# Tuning a minibinder against a Frankiaceae TetR protein

The surface covered by this 91-residue minibinder consisted of a tryptophan-bearing loop and the surrounding helices of a TetR regulatory protein from Frankiaceae. It mixed nonpolar side chains with acidic and basic ones.

Target sequence: MAVDLPPGPGGVDAAQSAERQRTRTRLLRAARIIFERDGFRRSRVTDIAHLGGLAHGGFYRYFDSKETVFLEVAEAAVDRLGTPLDGVAFDSDPLEDLPDRMRASIRRYLRSYQDGARILGVIRETGPKNDQLCGLWRDPWRPDVVRHVEAIRQLQVRGLIETRVSPQVIVFALIGMVERFADRWLVDGAITCDLDVAVEQLARLSLQALRIPDRAA

Starting binder: GEKTKTEKRFLYNVKRSMLRVVKGQGTLAELREQFRLLMRFIANYGFGITQERALELEEEAAREAAKRAPTEELARALYAVVEETKAEVRA

Here is the predicted structure of the unmutated complex.
């Protein structure tokens, strides 16, 4: 016989926990759809519950408020998006492949931005009025940002890239450049661009800022 | 007392990383590496938080995340990450 599980919050029956998680996931998917349709302010908990297959009031068994579910939807969307530098792997060899990894990383990011354009637009519209959402995009404590900064610092210590820029400054600047361009193109619609052109040009600017040689250029 | 905006954002991020481990969406090894890098980042750049204050917030995050851990072993592991991080900072 298996030893009893330790006491604490994890003592819930596994079957009941799994069913609760599946229902919670349905509500999160429903919430995203409703937020995309109505925006944050006009969305109604009753619409979310209905789309998620729950009776009136069932929503509150899973989430304390519309704000709580929105934050979780927003976190998931931003996590899936990542950063334009996620695929670069600055700490990986061989370094001569880095320009191609930069192009691939930016392409994946822009495609993800396009796929999430509606929810990302809702998050951006809502974010200025919510400290946690505001920090979600520009938070220096994000694990991926911190990892990029350290990797850039290591390349500088090795003398492999431009050394006259702060690793923190250049990481924030490159992420901001790509993100703001993506937003103006894919969410705001203020500009139009071909994906291949955007990838090539944004990668070129990023590589030049780091002084990384690009044999394909 | 009251936390600054920077401290709230730091706590939010470290707690989220621990909760990902609790949910099986991250590993303890990834969490250890993340915390090591965070402490180096603070040492190099600061951003209105000291390493000692960051360690206090990591302890708070561990207490909150451990409440949701499915096993006592995982709860202890979350605390151990913080203690390992403290030892590295103070070495």

All structures and outcomes here were predicted computationally, and none was tested at the bench. Each variant was built on, and compared with, the best design up to that point, called the working design.

## 1. Leu38Lys

Leu38, on the binder's second helix, rested against target Trp141 and was changed to lysine. Predicted affinity stayed about level, so leucine was kept. The lysine still touched Trp141, probably because its hydrocarbon stem could stand in for leucine.

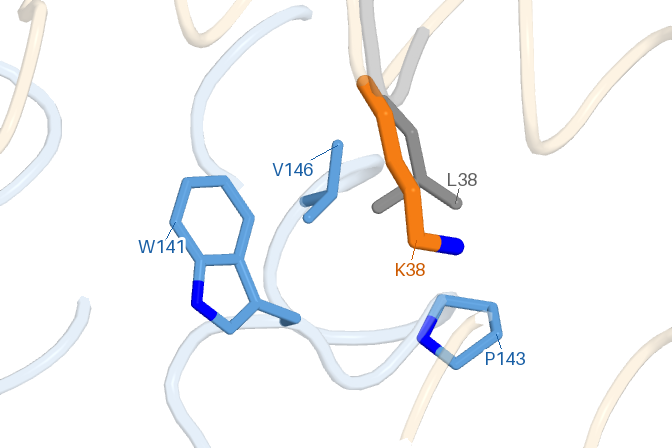
Leu38Lys, with the old side chain in gray, the new one in orange, and target Trp141, Pro143 and Val146 in blue. Dashes in these pictures mark polar contacts in a single prediction; the discussion ignores those that don't recur across predictions.

## 2. Arg16Ile

Isoleucine replaced Arg16 on the binder's first helix, which formed a salt bridge with target Asp79 but also lay near the like-charged target Arg142. The modelled interface was about as good as before, and the mutation was set aside. The isoleucine could not be placed reliably, leaving no structural explanation.

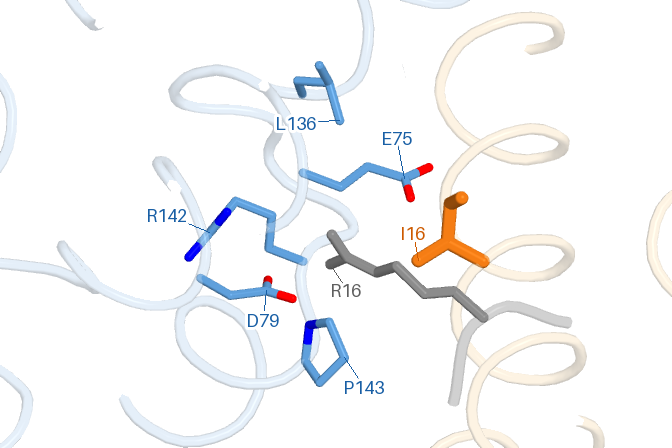
Arg16Ile beside target Glu75, Asp79 and Arg142.

## 3. Arg16Thr

The same arginine, paired with target Asp79, was next changed to threonine. Predicted binding hardly moved, and arginine stayed. Threonine made no consistent contact with the target, so losing the salt bridge may have been offset by relieving repulsion from Arg142.

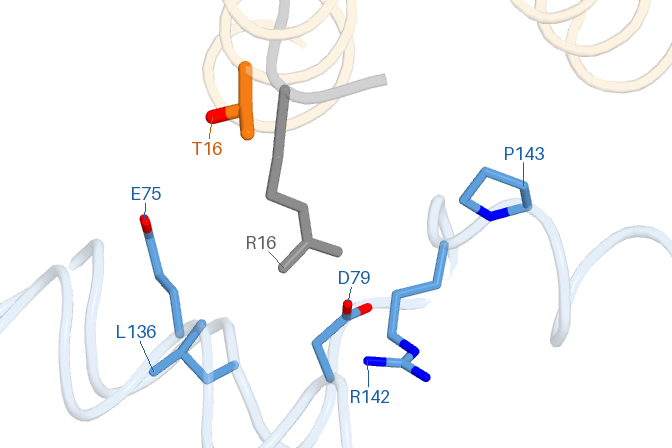
Arg16Thr with target Glu75, Asp79 and Arg142.

## 4. Ile42Arg

Ile42, a second-helix residue lying against target Trp141, became arginine. This variant was a poorer predicted binder and was dropped. The arginine's placement was uncertain, but a long, charged side chain plausibly fitted badly among the nonpolar residues around the tryptophan.

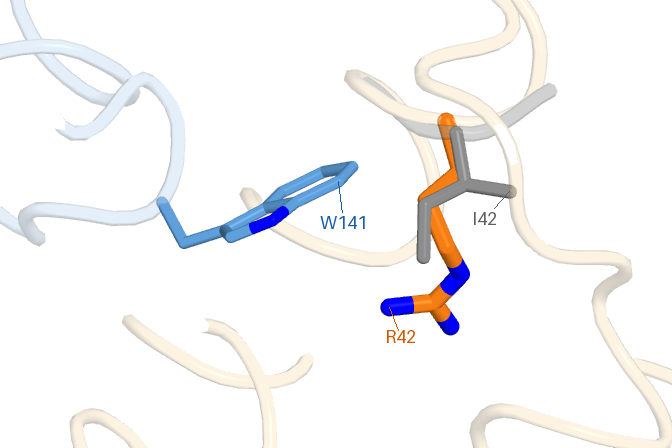
Ile42Arg near target Trp141, with the variant superimposed on the earlier design's pose.

## 5. Tyr12Asn

On the first helix, Tyr12 hydrogen-bonded to target Glu75 and was shortened to asparagine. Predicted affinity was essentially unchanged, and tyrosine remained. Asparagine only grazed target Gln132, and binder Arg16 lost its salt bridge to Asp79. A new hydrogen bond from binder Asn13 to the backbone of target Trp141 may have compensated.

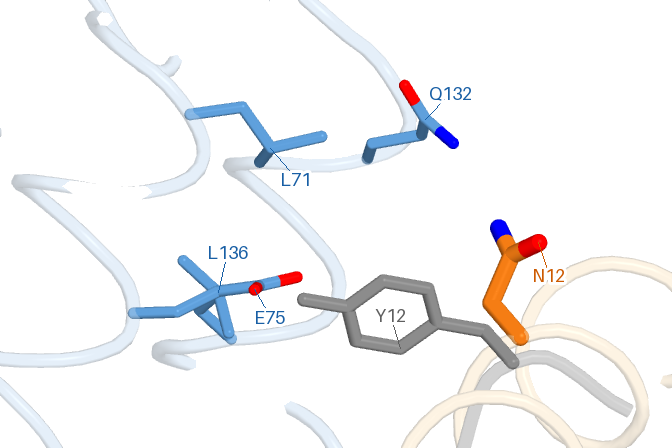
Tyr12Asn among target Glu75, Gln132 and Leu136.

## 6. Phe47Met

Methionine replaced Phe47, a binder loop residue touching target Pro140, Trp141, Gln168 and Phe172. The modelled interface improved, and Met47 entered the working design.

Methionine kept all those partners except Phe172. Elsewhere, binder Asn13 gained a hydrogen bond to the Trp141 backbone, and binder Arg16 met target Leu136. A flexible, unbranched side chain may have let the binder settle more comfortably than the rigid ring had.

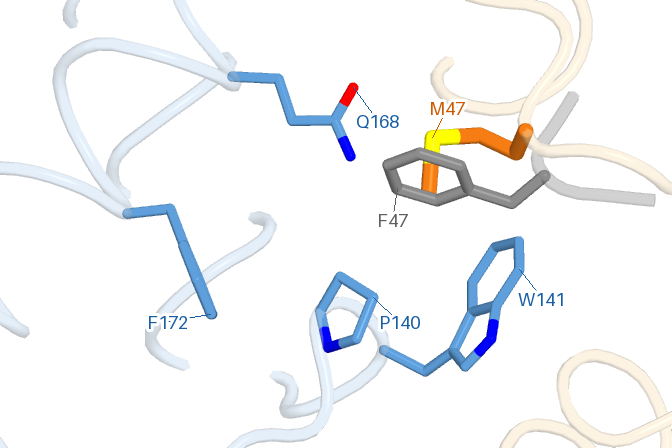
Phe47Met with target Pro140, Trp141, Gln168 and Phe172.

## 7. Met47Trp

The new Met47, nestled against target Pro140, Trp141 and Gln168, was enlarged to tryptophan. Predicted affinity decreased, so methionine was retained. Tryptophan touched and hydrogen-bonded to Gln168 but lost the other two partners, while binder Tyr12 and Arg16 lost contact with target Gly135 and Leu136, respectively. The bulky ring probably could not fit against the target loop.

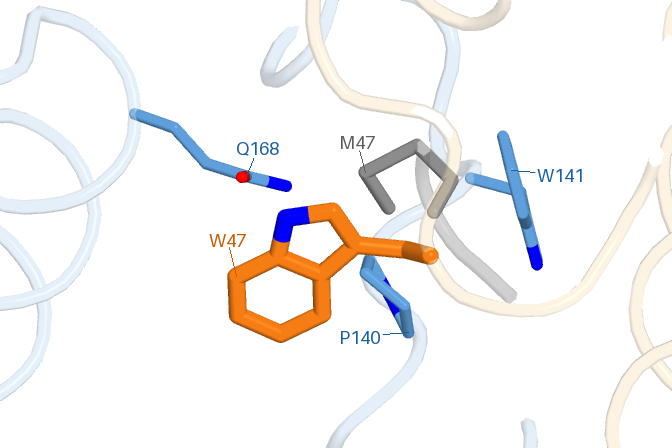
Met47Trp beside target Pro140, Trp141 and Gln168.

## 8. Phe10Ser

Phe10 on the first helix leaned on target Trp141 and was mutated to serine. The variant was a comparable predicted binder and was not adopted. Serine scarcely reached Trp141, and binder Asn13 shifted from that residue to target Pro143. The phenyl ring was apparently dispensable, perhaps because several other side chains still surrounded the tryptophan.

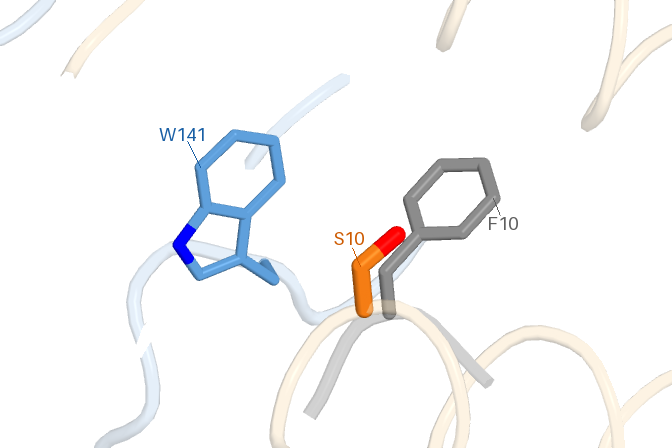
Phe10Ser next to target Trp141.

## 9. Tyr12Phe

In the working design, Tyr12 now lay against target Gln132, Gly135 and Leu136, and mutation to phenylalanine removed its hydroxyl. The modelled interface held steady, and tyrosine was kept. Phenylalanine touched only Gln132. Together with the asparagine variant, this suggested that neither hydroxyl nor ring was essential.

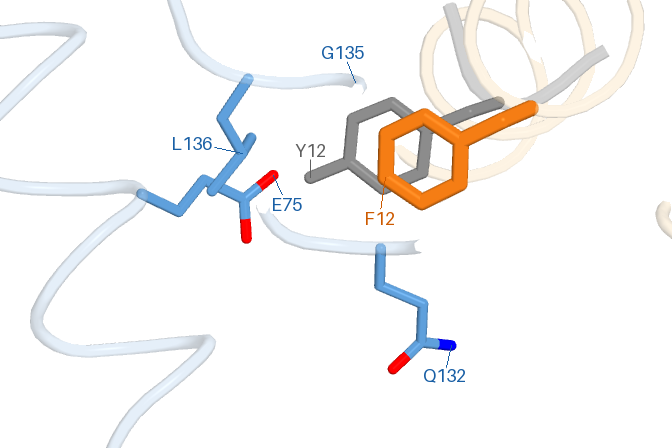
Tyr12Phe with target Glu75, Gln132, Gly135 and Leu136.

## 10. Gln34Tyr

Gln34 on the second helix, in contact with target Pro143, was changed to tyrosine. Predicted affinity increased greatly, and Tyr34 was carried forward alongside Met47.

Tyrosine kept the Pro143 contact and added a hydrogen bond to the backbone of target Trp141. Binder Asn13 lost its own bond to that backbone, and binder Arg16 left target Leu136. Aromatic rings often sit well against proline, so the gain plausibly came from a side chain that could cover Pro143 while holding a hydroxyl against the loop.

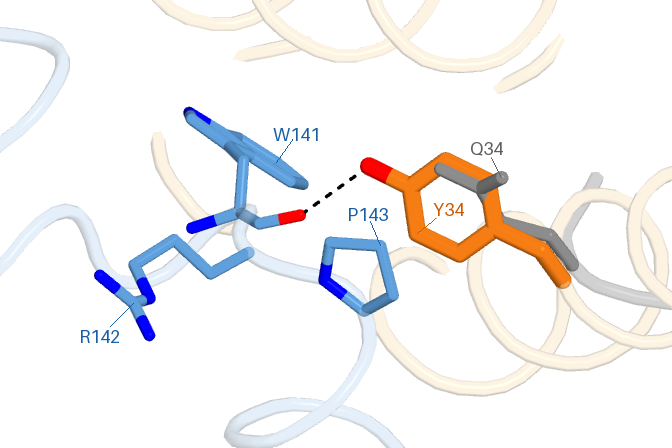
Gln34Tyr beside target Trp141, Arg142 and Pro143.

## 11. Thr6Ile

Thr6, early in the first helix and touching target Trp141, became isoleucine. This had little predicted effect on binding, and threonine stayed. Isoleucine preserved the contact and formed a hydrogen bond to Trp141 through its own backbone. The contacts did not explain why that brought no benefit.

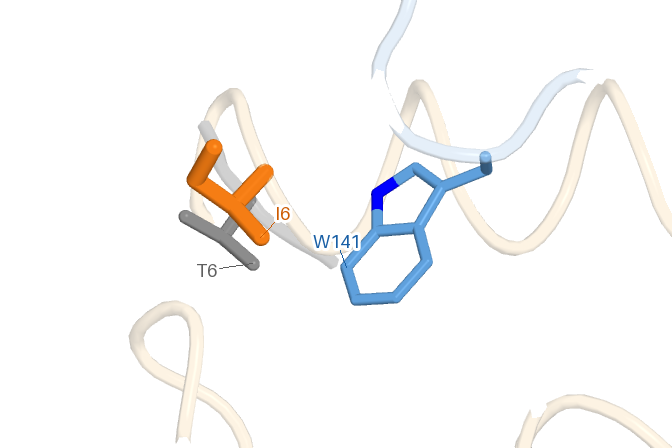
Thr6Ile next to target Trp141.

## 12. Tyr45Thr

Threonine replaced Tyr45, which reached from the second helix to target Val149. Predicted affinity remained much the same, leaving the working design unaltered. Threonine touched target Gln168 instead, possibly trading one modest contact for another.

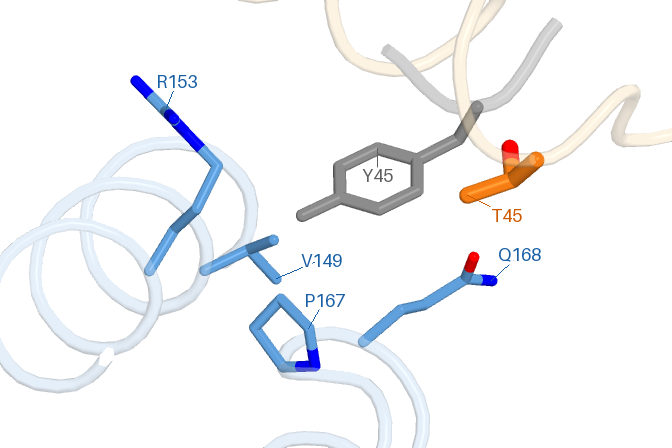
Tyr45Thr among target Val149, Arg153, Pro167 and Gln168.

## 13. Phe41Met

Phe41 on the second helix sat among target Trp141, Val146, Val149 and Gln168 and was changed to methionine. The mutation was predicted to improve binding and joined the working design.

Methionine gave up Gln168 but held the three hydrophobic partners, and binder Arg40 gained a packing contact with target Glu150. As at position 47, a pliable nonpolar chain may have followed the surface better than a flat ring.

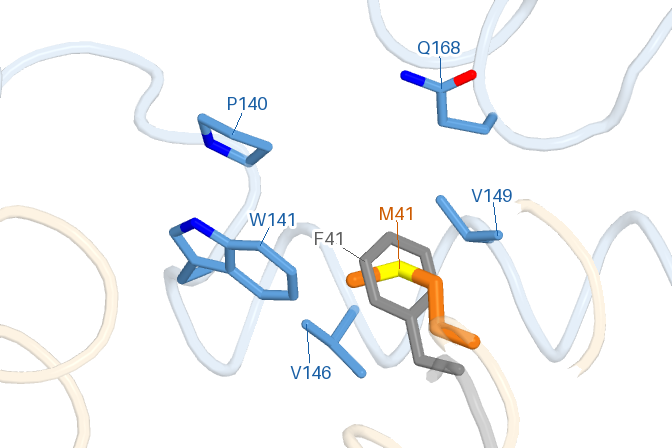
Phe41Met with target Trp141, Val146, Val149 and Gln168.

## 14. Met47Ile

Met47 in the binder loop, still touching target Pro140, Trp141 and Gln168, was swapped for isoleucine. The modelled interface deteriorated, and methionine stayed. Isoleucine retained only Gln168, probably because its shorter, branched chain could not reach the target loop. With phenylalanine and tryptophan also trailing methionine, hydrophobicity alone seemed insufficient here.

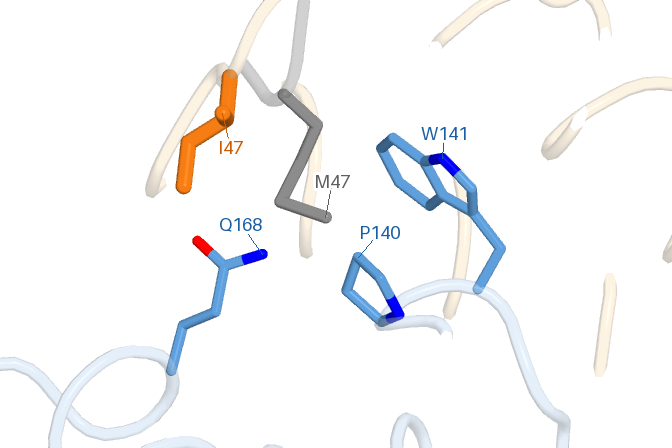
Met47Ile near target Pro140, Trp141 and Gln168.

## 15. Arg76Gln

Arg76, on the binder's fourth helix, had no lasting contact with the target and became glutamine. Predicted binding was about the same, and the mutation was not kept. Glutamine likewise found no steady partner, consistent with a position away from the interface.

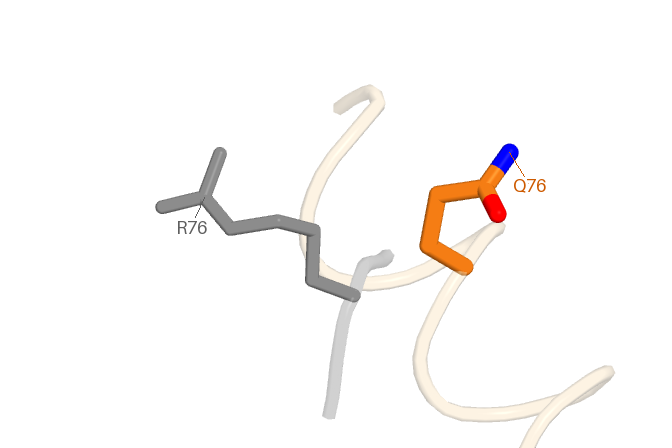
Arg76Gln, with no target residue near enough to be drawn.

## 16. Tyr34Arg

Arginine replaced binder Tyr34, which covered target Pro143 and hydrogen-bonded to the Trp141 backbone. The result was a far poorer predicted binder, so tyrosine was retained.

Arginine made both of the same contacts, so these alone did not explain the drop. Elsewhere, binder Tyr12 traded target Leu136 for Glu75, against which binder Arg16 stopped packing. Arginine lacked the rigid aromatic ring, as glutamine had, and its charge may have been unwelcome near target Arg142 and Arg147.

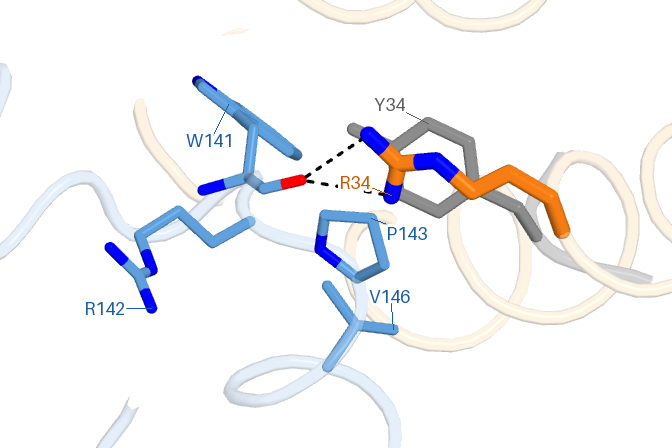
Tyr34Arg with target Trp141, Arg142, Pro143 and Val146.

## The final design and what the target wanted

The best design combined Gln34Tyr, Phe41Met and Phe47Met. It was a far better predicted binder than the starting sequence, and its interface was modelled with confidence.

Final binder: GEKTKTEKRFLYNVKRSMLRVVKGQGTLAELREYFRLLMRMIANYGMGITQERALELEEEAAREAAKRAPTEELARALYAVVEETKAEVRA

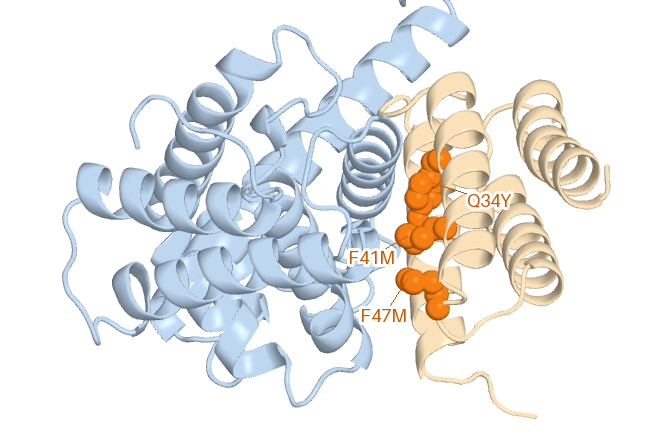
The final complex, with the target in pale blue, the binder in pale orange, and the side chains changed by Gln34Tyr, Phe41Met and Phe47Met as orange spheres.

The predictions favored enclosing target Trp141 in a largely nonpolar pocket, formed here by binder positions 6, 10, 38, 41, 42, 47 and 49. The strongest preference was for tyrosine at binder position 34, lying on target Pro143 and bonding to the Trp141 backbone. Flexible methionine was favored over phenylalanine both at 41, against target Val146 and Val149, and at 47, against target Pro140 and Gln168.

Around this core, binder Asn13 hydrogen-bonded to target Asp139 and binder Arg40 paired with target Glu150, although neither position was varied. Binder positions 6, 10, 12, 16, 38 and 45 tolerated the single mutations tried, even those that removed a ring or a salt bridge. The predictions argued against arginine at 34 or 42, and against bulky tryptophan or branched isoleucine at 47.